Minibinder mutants against a glutaredoxin from unclassified Ounavirinae

Target glutaredoxin: MDSLIYATQKISLKGDNTMYIIYSKNGCPKCDVAKNMAKARNIPHRVKMLDVDYTIDEVFEIAGQPIRQMPYIINIGEAGTIRQVGSLEDFMKEVNN

Starting binder: SNLRKLTPEEKRIVMRDVLPIKPELKKLSDEEIIKVAKEIMKKHGIENVEPEIVWIFVRKVRA

Modelled complex:
Amino acid sequence: MDSLIYATQKISLKGDNTMYIIYSKNGCPKCDVAKNMAKARNIPHRVKMLDVDYTIDEVFEIAGQPIRQMPYIINIGEAGTIRQVGSLEDFMKEVNN
Amino acid sequence: SNLRKLTPEEKRIVMRDVLPIKPELKKLSDEEIIKVAKEIMKKHGIENVEPEIVWIFVRKVRA
């Protein structure tokens, strides 16, 4: 199964130096799923907690619109460009492919 | 990994330099706007800012 691990690594290398930010809050089961999935799959990420690491206005500014659900997830690409990933469902879709 | 947010005052300082050139910045790519924002920050002694905070200026340019 070495080749499967290498294949997974090679696919991840498409986004070298990229990282997800998971905007989360207390009492959020979907946020826990996102964190656990990123951790289990060794996906580079940081978790930010509402009213500890960010305010709701900050995440609205980053998203460019009010967000309606938690978690809200972005990807930081090369040169600091931001890709809006979206919800847990959007995150699961792209990391499962 | 010692990245930080901007203070409210630092945000005002950067916006003061960004707003007058907003029409020109709108013509640039996101990467180019980020570079200009970082150059403005550096001019004012502002460094080590989280990329998602720098990104807010891209939003401001395009708003």

All structures and binding outcomes here are computational predictions, and none has been measured.

Mutant 1, R16K, leaves predicted binding about the same. Position 16 lies in the binder's first helix, where neither arginine nor lysine makes a steady contact with the target. The swap also conserves the positive charge, so little changes at the interface. The starting design remains the parent.

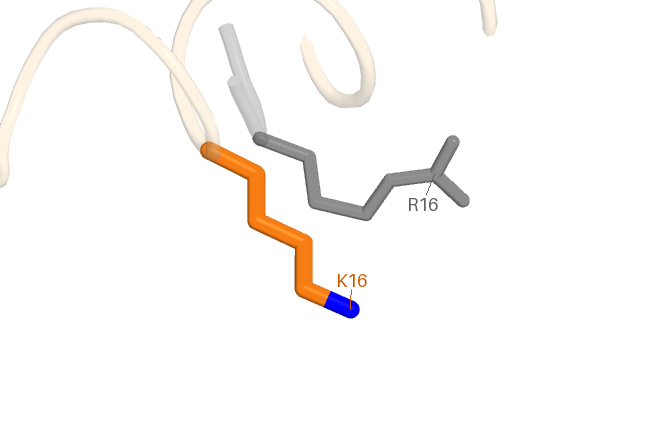
R16K, with no target residue near enough to draw; close-ups show the old side chain in gray, the new one in orange and target residues in blue. Only one of the repeated predictions is pictured each time, with dashes for its possible hydrogen bonds; the text goes by what most predictions agree on, which may be fewer bonds.

Mutant 2, W55F/R59S, is predicted to bind far worse. Both positions are in binder helix 4. In the parent, W55 rests against target I62 and I82 and hydrogen bonds to the backbone of I62, while R59 hydrogen bonds to the target backbone at I62 and A63 and lies against G64. Phenylalanine lacks the ring NH of tryptophan, and serine has little of arginine's reach. The mutant cannot be placed reliably on the target, and either mutation could be responsible.

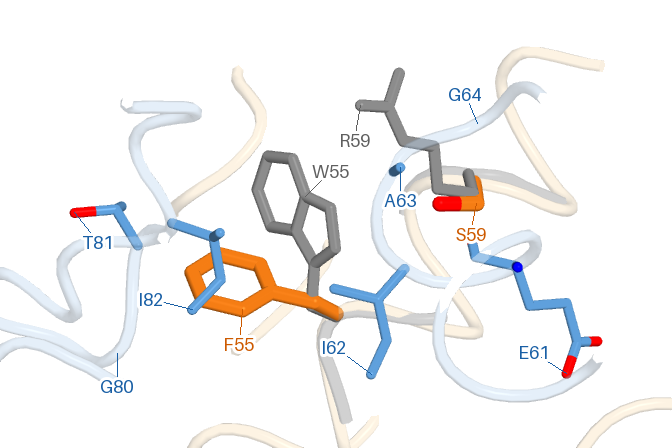
W55F/R59S laid onto the parent's pose, with target E61, I62, A63, G64, G80, T81 and I82.

With mutant 3, K5H/R59G, predicted affinity falls steeply. Binder K5, in the N-terminal loop, forms a salt bridge with target E58 and a hydrogen bond to the backbone of target D53, although it also sits near the like-charged target K48. Histidine is shorter and mostly neutral, and glycine removes the side chain at 59 while tending to loosen a helix. No dependable binding mode emerges, and the two effects cannot be separated.

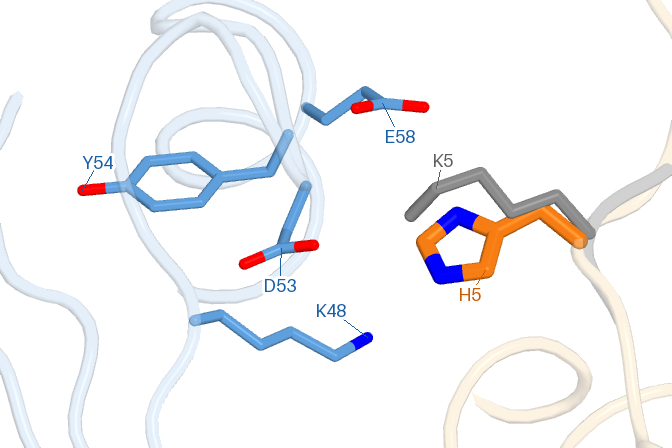
K5H laid onto the parent's pose, with target K48, D53, Y54 and E58.

Mutant 4, K60R, has no appreciable predicted effect. Either side chain at this helix 4 position forms a salt bridge with target E61, and binder R59 picks up some packing against target A63. The two basic residues appear interchangeable, and the parent keeps K60.

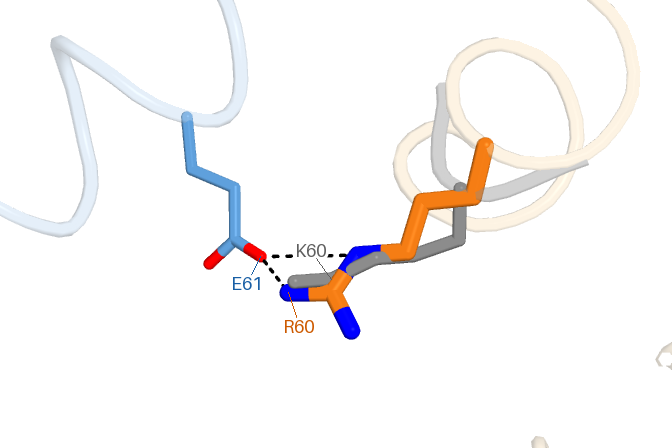
K60R beside target E61.

Mutant 5, E50Y, is expected to hurt binding. E50, in the binder loop before helix 4, forms a salt bridge with K48 on a target strand. The uncharged tyrosine only grazes target R46 and K48. Binder K5 is no longer close to the like charge of K48, but any relief seems too small to repay the lost ion pair.

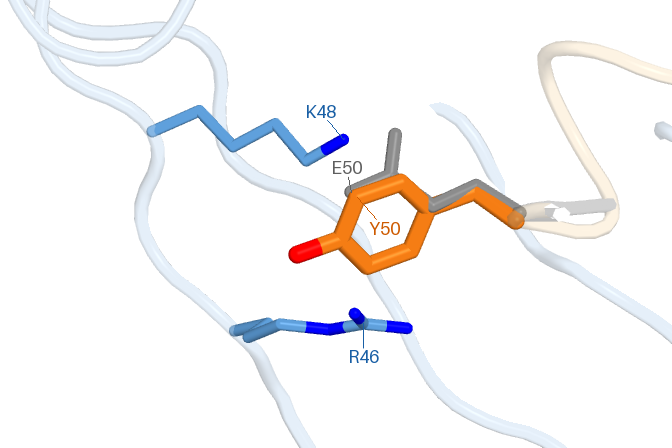
E50Y with target R46 and K48.

In mutant 6, W55M, the modelled interface deteriorates severely. The mutant has no trustworthy pose, which shows that replacing binder W55 is enough by itself to disrupt the prediction. Methionine, like the phenylalanine in mutant 2, is hydrophobic but smaller and has no side-chain donor. The site probably needs the broad indole against target I62 and I82, its hydrogen bond to the I62 backbone, or both.

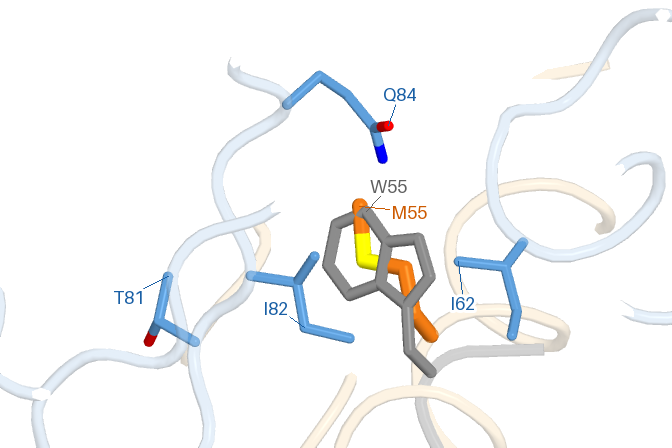
W55M with target I62, T81, I82 and Q84.

For mutant 7, K11R, the predicted effect is positive. K11, in binder helix 1, makes only marginal contact with target E61, whereas R11 forms a salt bridge with it. Arginine's slightly longer reach and broad guanidinium group probably let it engage a carboxylate that lysine could not hold from here. This mutant becomes the parent.

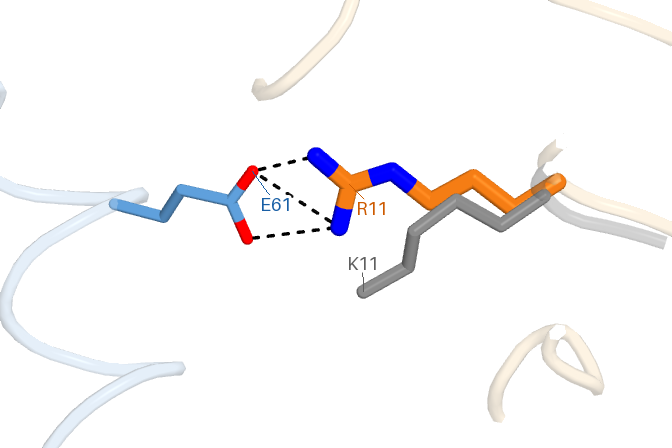
K11R beside target E61.

Mutant 8, S1D, lowers predicted affinity sharply. The binder's N-terminal serine lies against target D2, while the aspartate loses that contact and only brushes target R46. Repulsion between the two aspartates is plausible, but such a small contact change does not fully explain so large a loss.

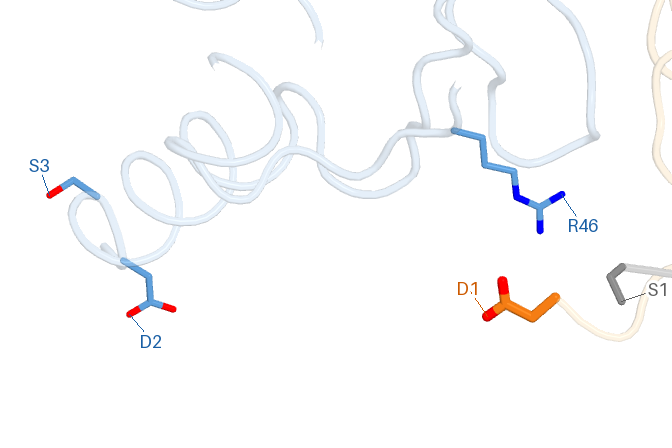
S1D with target D2, S3 and R46.

Mutant 9, E24K/E31V, is predicted to bind better. Position 24, in binder helix 2, has no lasting target contact with either residue. In helix 3, E31 packs against target A79 and T81, and V31 keeps only the A79 contact. A small nonpolar side chain may suit that alanine, and removing acidic residues may ease the approach to the target's acidic surface. The contacts do not explain the gain, however, and neither mutation can be credited alone. Both join R11 in the new parent.

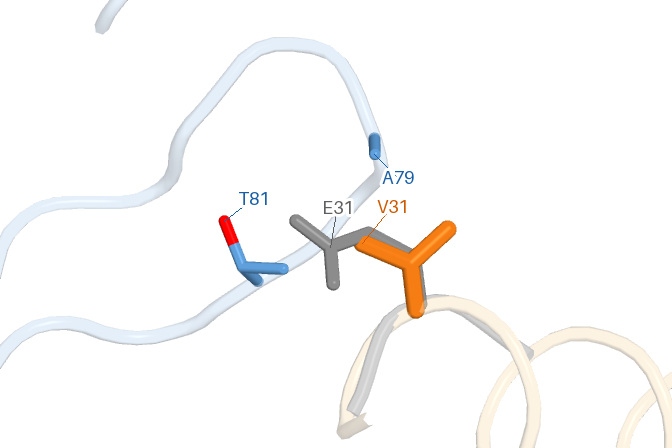
E31V with target A79 and T81.

The predicted effect of mutant 10, E52Q, is strongly negative. E52, in binder helix 4, packs against target I62 and forms a salt bridge with target K48. Glutamine has nearly the same shape and retains the packing, but loses the salt bridge. This close comparison points to the negative charge as what matters at position 52.

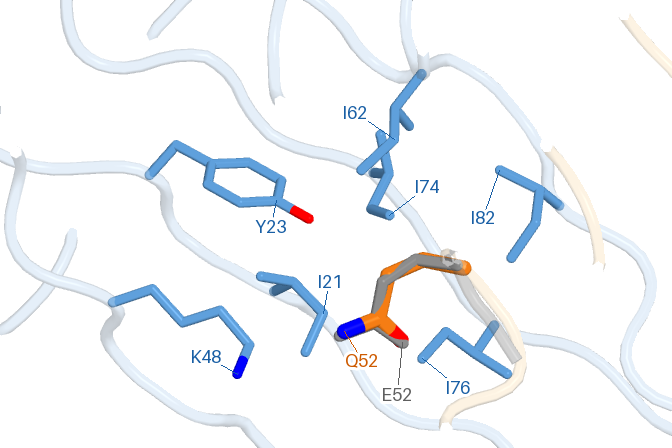
E52Q with target I21, Y23, K48, I62, I74, I76 and I82.

Mutant 11, I34N, is also predicted to bind much worse. I34, in binder helix 3, packs against T81 on a target strand. Asparagine only skims target A79 and G80, and binder V31 loses its contact with A79 as well. The smaller, polar side chain probably fails to keep this helix seated against the target.

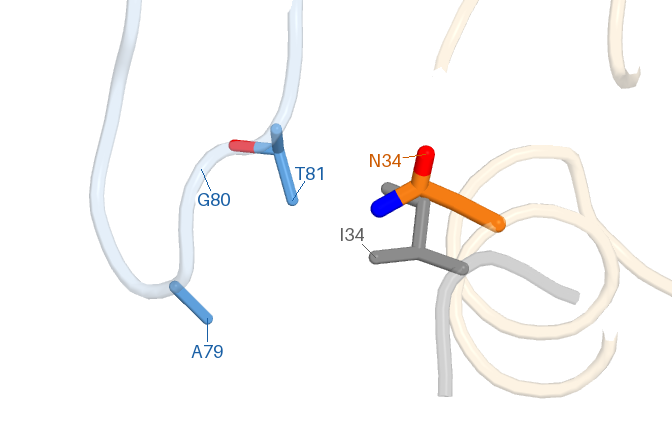
I34N with target A79, G80 and T81.

Mutant 12, I56K/R59E, is expected to hurt binding badly. I56, in binder helix 4, normally lies against target E61 and I62, so lysine brings a charge to a packing site. Glutamate at 59 cannot donate arginine's hydrogen bonds to the target backbone, and it adds negative charge near target E61. Either could explain why the mutant finds no convincing pose.

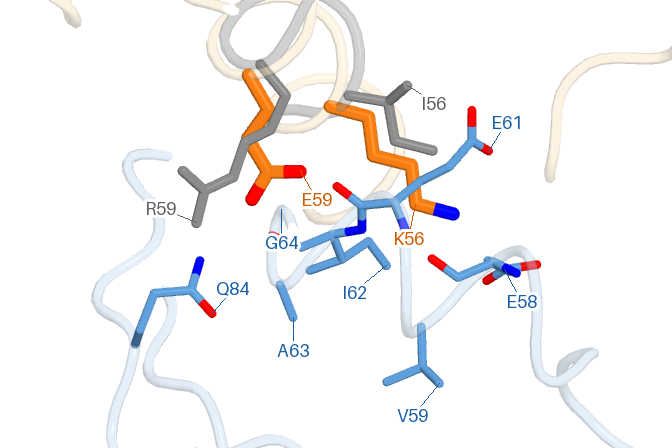
I56K/R59E laid onto the parent's pose, with target E58, V59, E61, I62, A63, G64 and Q84.

With mutant 13, K5L/I56V, predicted affinity drops a long way. Leucine cannot reproduce binder K5's salt bridge to target E58 or donate a side-chain hydrogen bond to target D53. Valine is one carbon shorter than I56 and may pack less fully on target E61 and I62. The pose is too uncertain to give new contacts, and the pairing leaves open whether valine alone is tolerated.

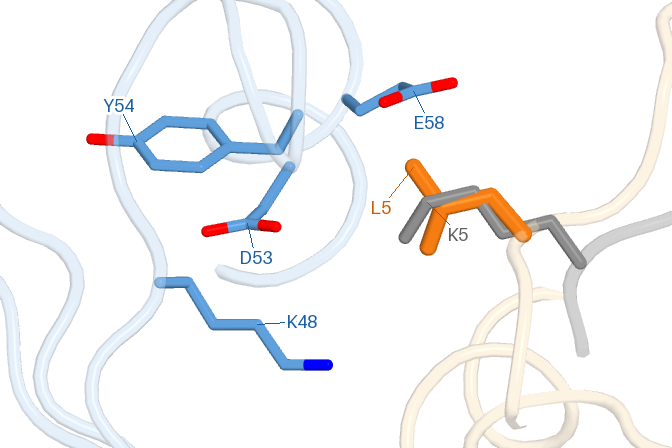
K5L with target K48, D53, Y54 and E58.

Mutant 14 repeats K60R in the current parent, and predicted binding is again essentially unchanged. This time binder R60 has no steady target contact, so the salt bridge from K60 to target E61 disappears at no evident cost. Binder R11 pairs with the same glutamate in the parent and may make that bridge dispensable. K60 stays.

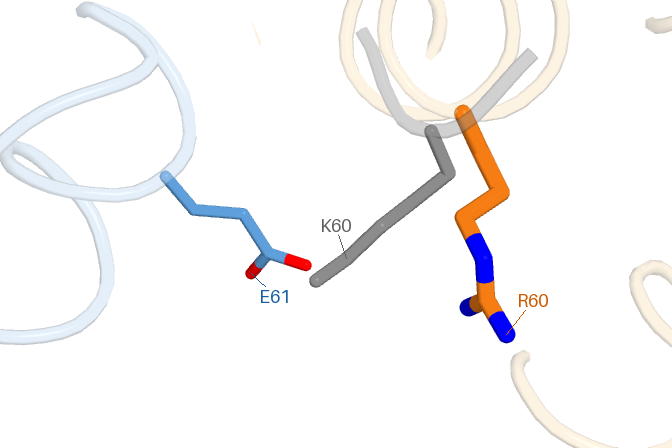
K60R in the later parent, beside target E61.

Mutant 15, V31E/P51R, is predicted to bind about as well as the parent. The restored glutamate at binder position 31 still contacts target A79. At the start of helix 4, P51 packs against target I76. R51 keeps that contact, reaches target G80 and hydrogen bonds to the backbone of target G77, while binder I34 also gains contact with G80. The extra contacts bring no net benefit, perhaps because the mutations offset each other or because neither matters much. Neither is carried forward.

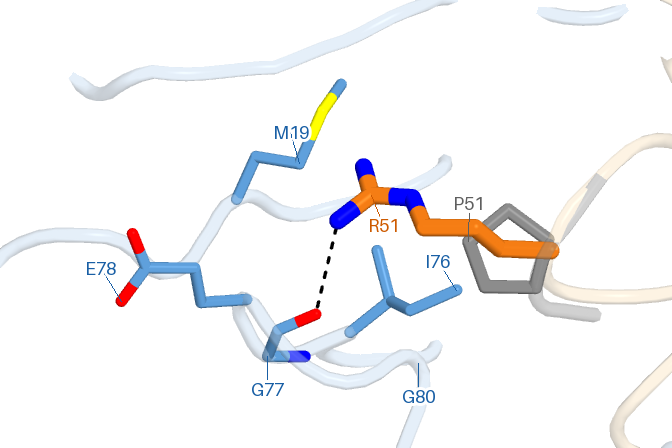
P51R with target M19, I76, G77, E78 and G80.

In mutant 16, E50Q/I56R, the modelled interface deteriorates drastically. Glutamine removes the charge that pairs binder E50 with target K48, although it also removes a like charge near target E58. Arginine puts a bulky, charged group where I56 packs against target E61 and I62. No reliable pose results. Mutant 5 suggests that losing E50 contributes, but the share of each mutation is unknown.

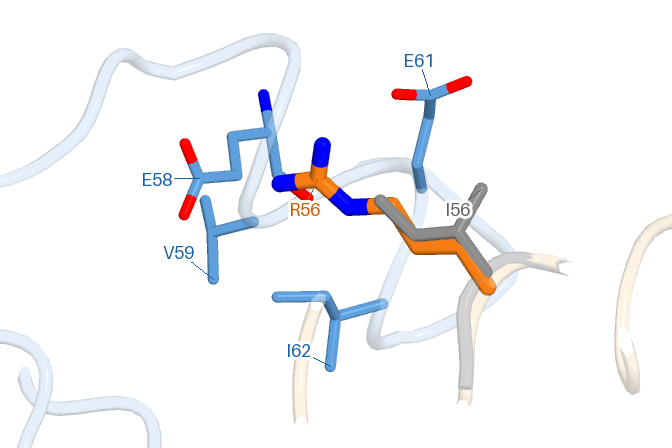
I56R laid onto the parent's pose, with target E58, V59, E61 and I62.

The best design is mutant 9, which carries K11R/E24K/E31V relative to the start. Its interface is confidently modelled, and it is predicted to bind far better than the starting binder.

Final binder: SNLRKLTPEERRIVMRDVLPIKPKLKKLSDVEIIKVAKEIMKKHGIENVEPEIVWIFVRKVRA

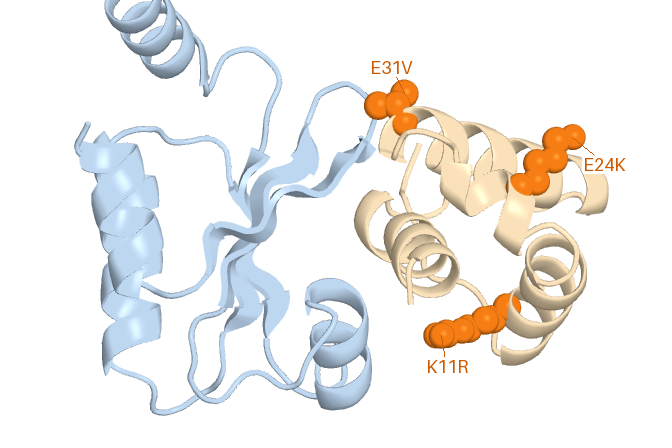
The final complex, with the target in pale blue, the binder in pale orange and the side chains that differ from the start as orange spheres.

The predictions favor a binder that covers the target's hydrophobic patch around I62 and I82 and matches the charges beside it. Helix 4 carries the center of the interface, with tryptophan at 55 for packing and a backbone hydrogen bond, and a negative charge at 52 facing target K48. An acidic residue at 50 supports that pairing, arginine at 11 engages target E61, and a hydrophobic side chain at 34 seats helix 3 against target T81. Binder K5, I56 and R59 are also worth keeping for their contacts with target E58, I62 and the backbone at I62 and A63, though each was changed only alongside another mutation.

Binder positions 16 and 60 accept either lysine or arginine, and K24 and V31 are favored as a pair. The changes to avoid, on these predictions, are shrinking W55, neutralizing the acids that face target K48, making position 34 polar and placing an aspartate at the N-terminus near target D2.